User: The target is Regulator from Salmonella enterica, possibly a single domain of it.

Target sequence: MKESYIKIMSFLLKNKENKLAPAQTREIADAAGLSIYQARQHLEYLCAAGLVRKISSGRGRSACWRLIC

Starting nanobody, numbered sequentially along the chain: QVQLVETGGGLVQAGGSLRLSCATSGFTFSIASNGWYRQAPGKERELVASIFNSGSTIYADSVKGRFTISRDNAKNTISLEMNSLKPDDTAVYYCNIFLEGPRPYTNWGQGTQVTVSS

Computed backbone of the complex, before any changes:
Amino acid sequence: MKESYIKIMSFLLKNKENKLAPAQTREIADAAGLSIYQARQHLEYLCAAGLVRKISSGRGRSACWRLIC
Amino acid sequence: QVQLVETGGGLVQAGGSLRLSCATSGFTFSIASNGWYRQAPGKERELVASIFNSGSTIYADSVKGRFTISRDNAKNTISLEMNSLKPDDTAVYYCNIFLEGPRPYTNWGQGTQVTVSS
Repeated sequence: MKESYIKIMSFLLKNKENKLAPAQTREIADAAGLSIYQARQHLEYLCAAGLVRKISSGRGRSACWRLIC
Repeated sequence: QVQLVETGGGLVQAGGSLRLSCATSGFTFSIASNGWYRQAPGKERELVASIFNSGSTIYADSVKGRFTISRDNAKNTISLEMNSLKPDDTAVYYCNIFLEGPRPYTNWGQGTQVTVSS
């Protein structure tokens, strides 16, 4: 598994432990040192794997993400 | 077919230790990444620890320094060594696997109960 996936999982774990709102793709990209495009691709892959949930809150809104619960 | 079976749960006093094991079969173990999750009554399931096929690990802050995840490629098992147990660690513990590929695959065990009394 790529180091970037590990960084994403670690960030989302911290986010949940601090009881923050589901993280936006840009926030995850910044934390993992990725472009927004790379972060989205990684997050979609982790979501397809069932490790991450995508929280799509509406039309025109950025996707948010959290660890599976 | 993929199978995951957790063992090692039970009742233990606070400060005690348990070792959970997850026996796996039906897939190529060496390419899998693994996690332990837990769910207490009335709470969401949460990640406790992961060990990736690279050997890298992550831990929830609540268990760092007390829990150690490991894997044994010869026995196709994932273990969670739990020390200095607290009542807040009481939960059903689930093992999972993640297989990389064009379509990633995950699977879960049925869970094992851990109860920590004060």

Expert: Every structure and outcome here is a computed prediction, not a laboratory measurement.

User: Is changing the binder with N53->S, S56->R and T106->V a predicted upgrade?

Expert: Yes, a predicted upgrade, and this design becomes the incumbent. In CDR2, S53 keeps the hydrogen bond N53 makes to the target's M1 backbone. Where S56 only grazes target I6, the longer, positive R56 rests against it and forms a salt bridge with target E3. In CDR3, V106 keeps a hydrogen bond to target A49 through its backbone, while its packing shifts from A49 and L51 to G50. No single change can be credited.

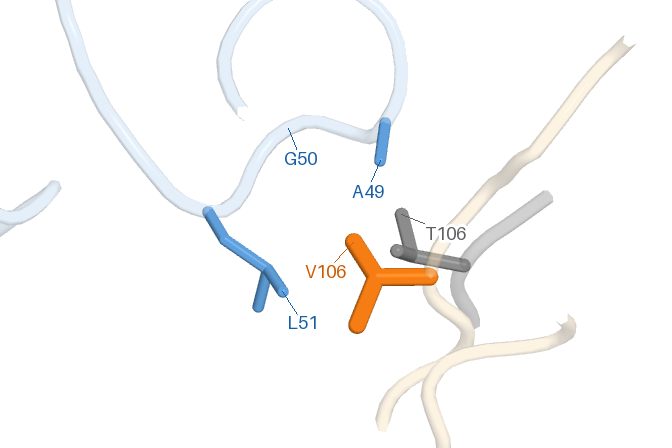
T106->V beside target A49, G50 and L51, with the old side chain gray, the new one orange and target residues blue. Here and below, any dashes link polar atoms that lie close in one sampled model; the text counts only contacts that most of the models share.

User: For predicted binding, is F52->Y with Y105->T an improvement or a regression?

Expert: An improvement, and both changes carry forward. In CDR2, Y52 keeps an aromatic ring against the target's nonpolar M1 and I6, though it loses the contact with M9. CDR3 position 105 only brushes target A49 either way, while neighboring V106 now nestles against A49 and L51. Better seating of that loop may explain the gain.

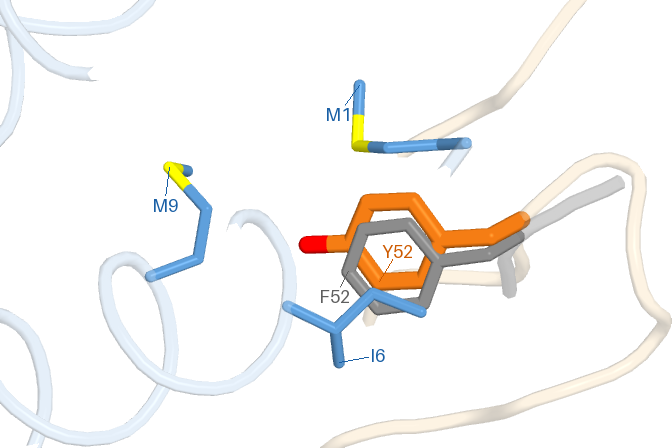
F52->Y with target M1, I6 and M9.

User: Should I expect Y52->D, R56->Q and Y59->N to boost binding?

Expert: No, expect a steep decline. D52 still touches target I6 but leaves M1, and Q56 gives up the salt bridge to target E3. Position 59 in CDR2 stays marginal, near target L13. Binder S53 and F98 also lose hold of M1. A short, charged side chain is plausibly a poor substitute for a ring on this greasy patch.

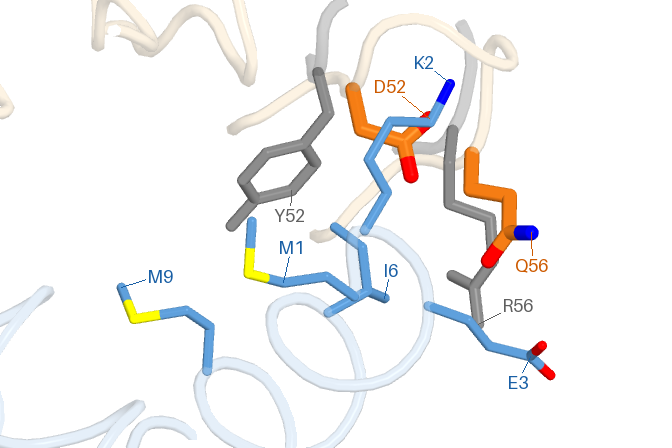
Y52->D and R56->Q near target M1, E3, I6 and M9.

User: Assuming a design with R56->S and N96->I were built, would it beat the incumbent at binding?

Expert: Probably not; they are predicted to be even, so the incumbent stays. S56 loses the salt bridge to target E3 and most of the contact with I6, while CDR3 position 96 skims target L51 before and after. The salt bridge therefore looks dispensable, unless I96 compensates in a way the contacts don't show.

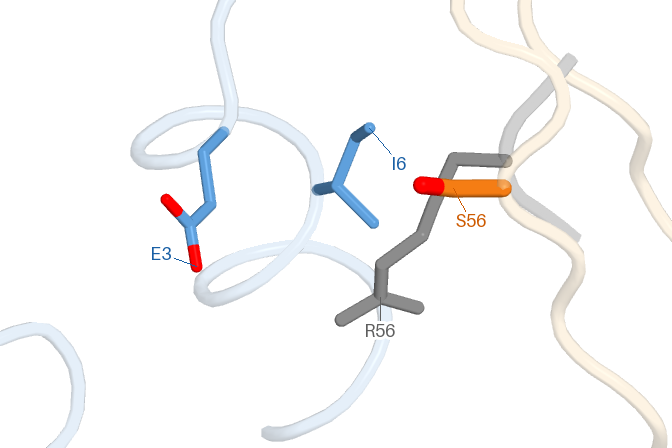
R56->S with target E3 and I6.

User: Say whether Y52->S with P104->V raises predicted binding.

Expert: It doesn't; it lowers it sharply, and the model finds no reliable binding position. In the incumbent, Y52 covers target M1 and I6, and P104 in CDR3 lies against the target's helical Y45 and A49. Serine removes the aromatic ring and valine removes proline's backbone constraint, so either could be responsible.

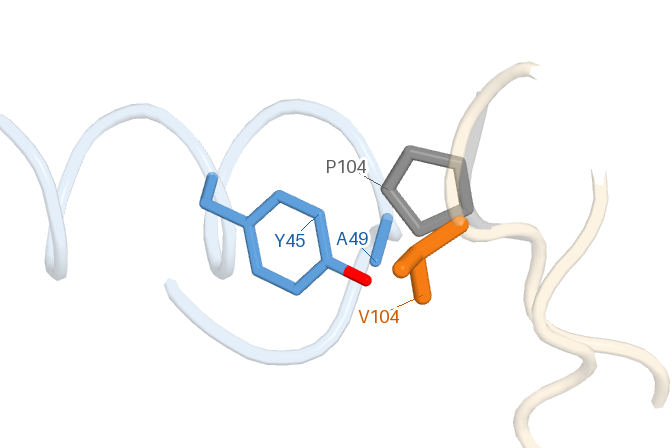
P104->V overlaid on the incumbent's pose, with target Y45 and A49.

User: Are S53->R, Y59->T and N96->R a predicted upgrade?

Expert: No, a large predicted downgrade. R96 gains contact with target L51 and T59 stays peripheral, but R53 drops serine's hydrogen bond to the target's M1 backbone. Binder E100 loses its bond to M1 too, and framework R45 and L47 let go of target K16 and L67. The long arginines may be nudging the whole binder out of place.

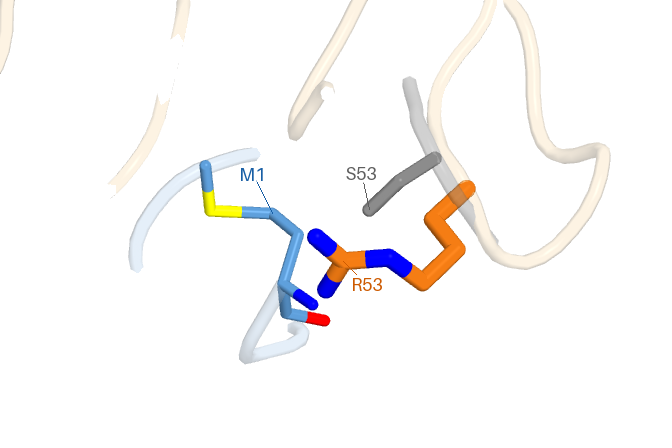
S53->R beside target M1.

User: Does the model make S53->N, S54->G and E100->D an improvement or a regression?

Expert: A regression. N53 and G54 in CDR2 make no lasting target contact, although asparagine at 53 does bond to M1 in the starting design. In CDR3, the shorter D100 trades its predecessor's hydrogen bond and packing with target M1 for a hydrogen bond to target Y45. Loosening M1 from both loops at once is a plausible cause.

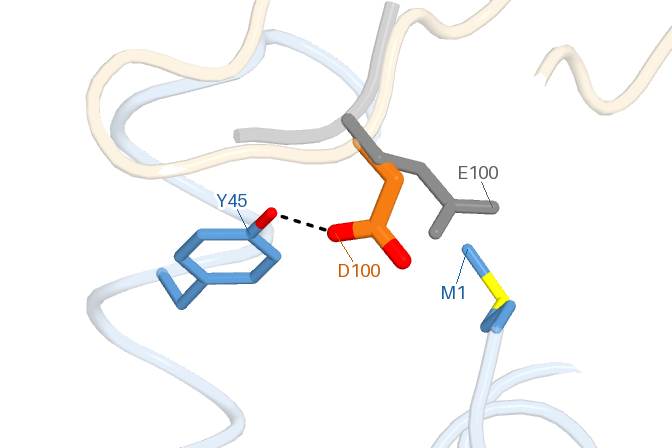
E100->D with target M1 and Y45.

User: Should I expect a binding boost from S54->L and P104->F?

Expert: No, expect a major decline, with no dependable model of the complex. The incumbent's S54 only grazes target I6, while its P104 fits against target Y45 and A49. Both replacements are bulkier, so crowding or a reshaped CDR3 could outweigh the added hydrophobic surface.

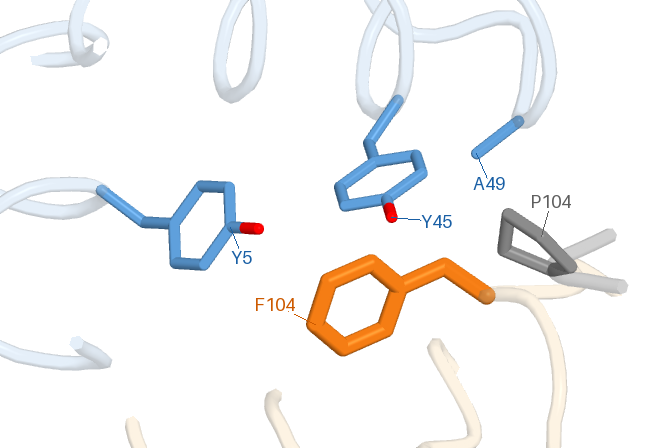
P104->F near target Y5, Y45 and A49.

User: If built, would a design with E100->D and V106->F outbind the incumbent?

Expert: Probably not; it is predicted to fall far short, with no settled binding position. The incumbent's E100 holds target M1, and its V106 sits against target A49, G50 and L51 with a backbone hydrogen bond to A49. D100 still allows a modelled complex in an earlier design, so I suspect phenylalanine is too large here, though it is not tested alone.

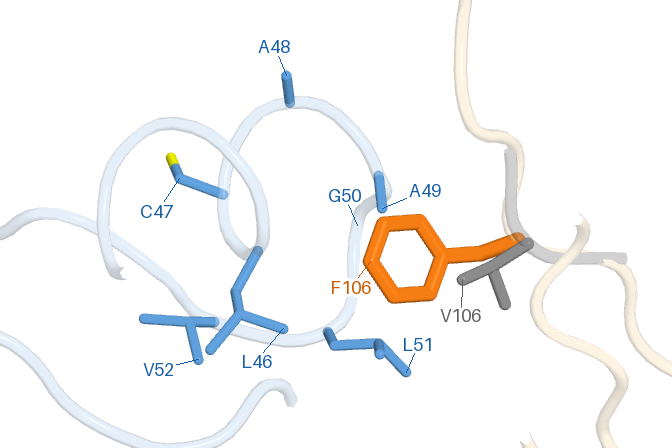
V106->F overlaid on the incumbent's pose, with target residues L46 through V52.

User: Say whether S53->G and R56->G raise binding in the model.

Expert: They don't; they lower it greatly. The hydrogen bond to target M1 and the salt bridge to target E3 both go, and framework R45 and L47 lose target K16, L13 and L67. Since serine at 56 appears tolerated, the likelier causes are the lost bond at 53 or a CDR2 made too flexible by the glycines.

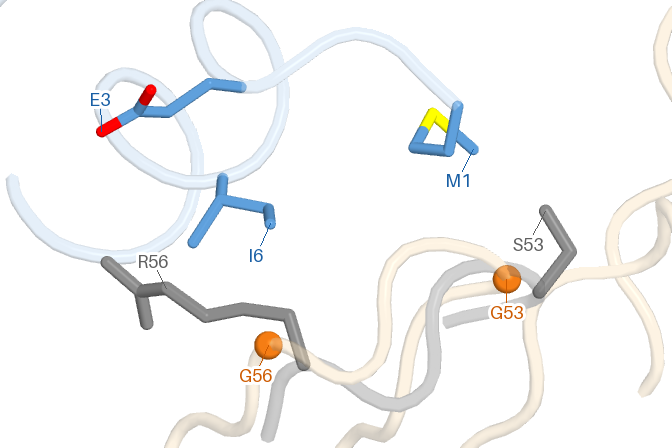
S53->G and R56->G with target M1, E3 and I6.

User: Is S54->N with L99->Q a predicted upgrade?

Expert: Yes, a predicted upgrade, making this the new incumbent. N54 lightly touches target M1 and E3 as well as the I6 that serine reaches, and CDR3 position 99 has no steady contact either way. Elsewhere, binder A32, F98 and P104 gain target M1, L46 and A48 respectively, while E100 releases M1. The benefit may be indirect, since the changed residues' own contacts explain little.

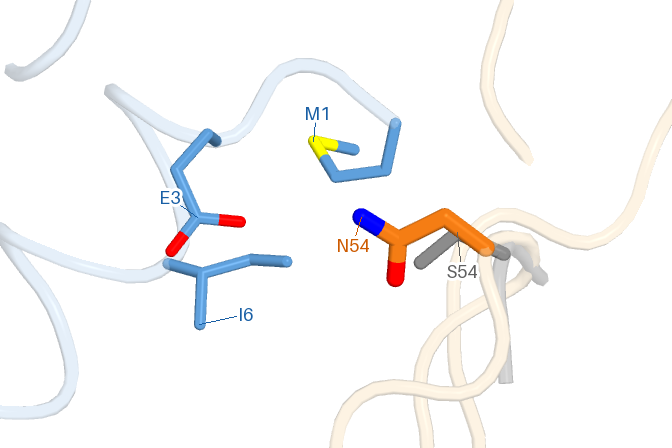
S54->N with target M1, E3 and I6.

User: Are Y52->W, G101->R and P104->D a predicted improvement or a regression?

Expert: A severe regression, and the model cannot place the binder with confidence. In the incumbent, G101 in CDR3 bonds through its backbone to target Y45, and P104 lies on target Y45, A48 and A49. Charged replacements may distort that loop and suit the largely nonpolar surface poorly. W52 could also crowd target M1 and I6, which tyrosine fits against.

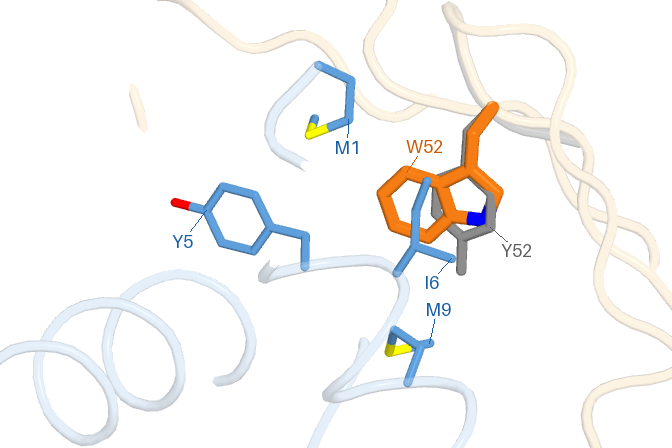
Y52->W near target M1, Y5, I6 and M9.

User: Should I expect I58->T and G101->S to boost binding?

Expert: No, expect a large drop, with no trustworthy binding position. The incumbent's I58 in CDR2 lies along a target helix at I6, M9 and S10, and threonine offers less nonpolar surface there. Serine may disfavor the backbone shape that lets G101 bond to target Y45. Either could account for the loss.

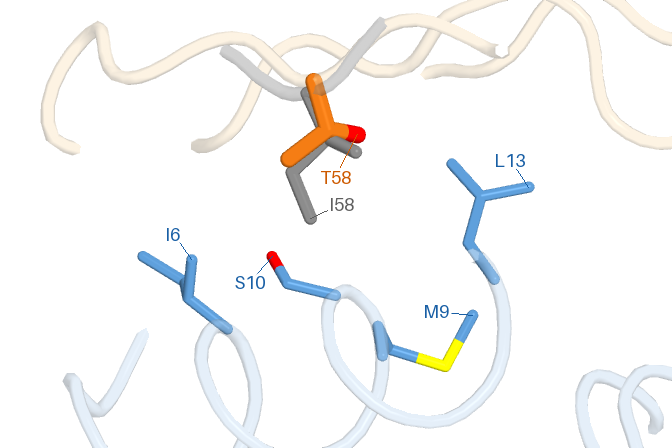
I58->T with target I6, M9, S10 and L13.

User: Assuming Y59->L and F98->H were built in, would the design bind better than the incumbent?

Expert: Probably not; the prediction falls well short and gives no convincing complex. The incumbent's Y59 hardly reaches target L13, but its F98 in CDR3 sits among target M1, Y45, L46, A49 and L51. A smaller, polar histidine in that hydrophobic hollow is the stronger suspect, though L59 may contribute.

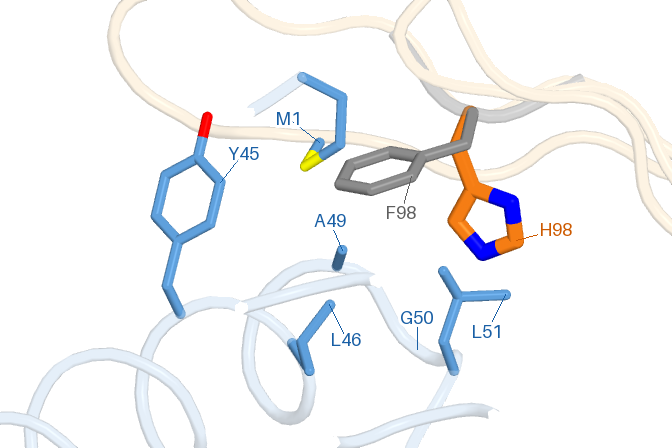
F98->H overlaid on the incumbent's pose, with target M1, Y45, L46, A49 and L51.

User: Say whether R56->N with Y59->W raises predicted binding.

Expert: It doesn't; predicted binding is flat, and the incumbent stays. N56 keeps the contact with target I6 without the salt bridge to E3, again suggesting that the charge pair is optional. W59, like tyrosine, only skims target L13.

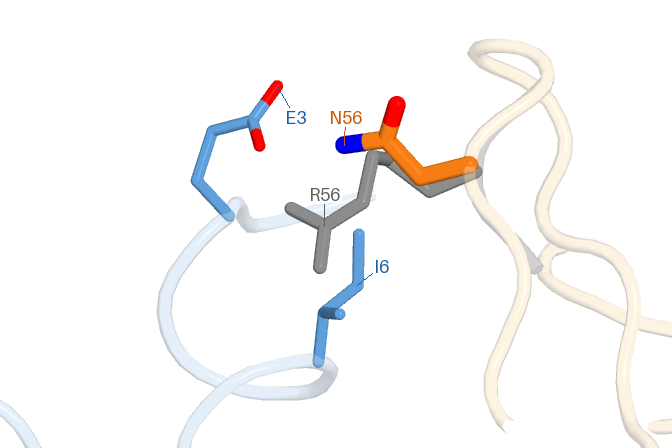
R56->N with target E3 and I6.

User: Are Y52->F, N54->S and F98->L a predicted upgrade?

Expert: No, a predicted downgrade. F52 keeps target M1 and I6 and regains M9, while S54 retains only a faint touch on I6. L98 loses target Y45 and L46 and merely brushes M1, A49 and L51, and binder P104 slips off A48. Leucine seems too small for the hollow, but the other changes each undo part of an earlier gain, so the blame may be shared.

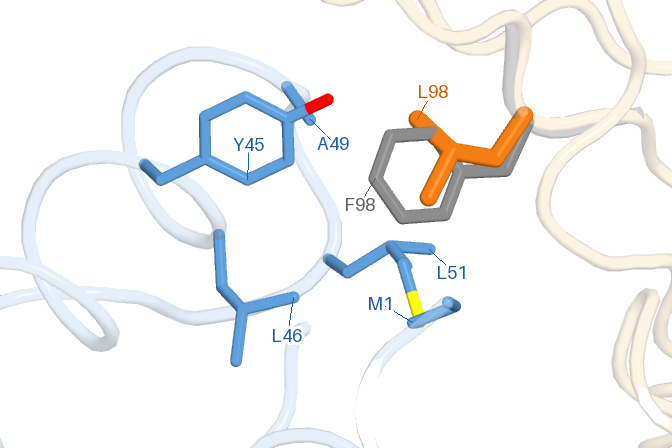
F98->L with target M1, Y45, L46, A49 and L51.

User: Which design is best overall, and what does this target want from a binder?

Expert: The best is the incumbent carrying F52->Y, N53->S, S54->N, S56->R, L99->Q, Y105->T and T106->V. It has a confidently modelled interface and is predicted to bind far better than the start.

Its sequence: QVQLVETGGGLVQAGGSLRLSCATSGFTFSIASNGWYRQAPGKERELVASIYSNGRTIYADSVKGRFTISRDNAKNTISLEMNSLKPDDTAVYYCNIFQEGPRPTVNWGQGTQVTVSS

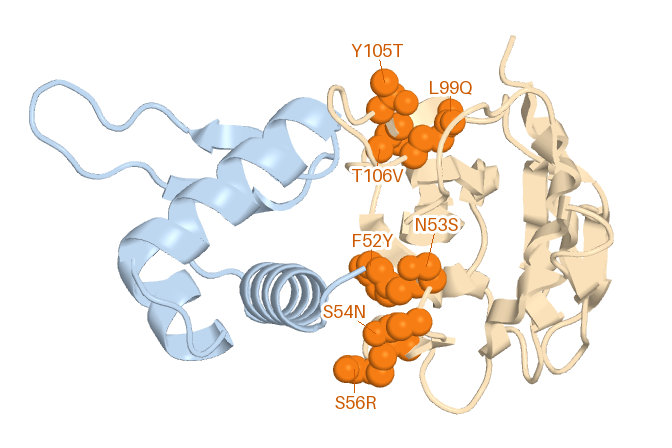
The whole final complex, with the target pale blue, the binder pale orange and side chains that differ from the start as orange spheres.

Because changes come in groups, the preferences at single positions are inferences. In CDR3, the predictions favor phenylalanine at 98 to fill the hollow between target M1, Y45, L46, A49 and L51. They also favor G101 and P104 against the target's Y45 helix, and a compact residue such as valine at 106 beside A49.

In CDR2, they favor tyrosine at 52 over target M1 and I6, a small hydrogen-bonding residue at 53 for the M1 backbone, and hydrophobic I58 along I6, M9 and S10. Position 56 appears to accept arginine, serine or asparagine, while 59 fares best in designs that keep it aromatic. The unchanged framework completes the interface, with E44 pairing with target R66, R45 bonding to K16 and L47 lying on L13 and L67.

The predictions argue against small or charged residues at 52, smaller or polar ones at 98, a bulky ring at 106, paired glycines at 53 and 56, and replacing G101 or P104. Overall, they favor close nonpolar packing and backbone hydrogen bonds over added charge or bulk.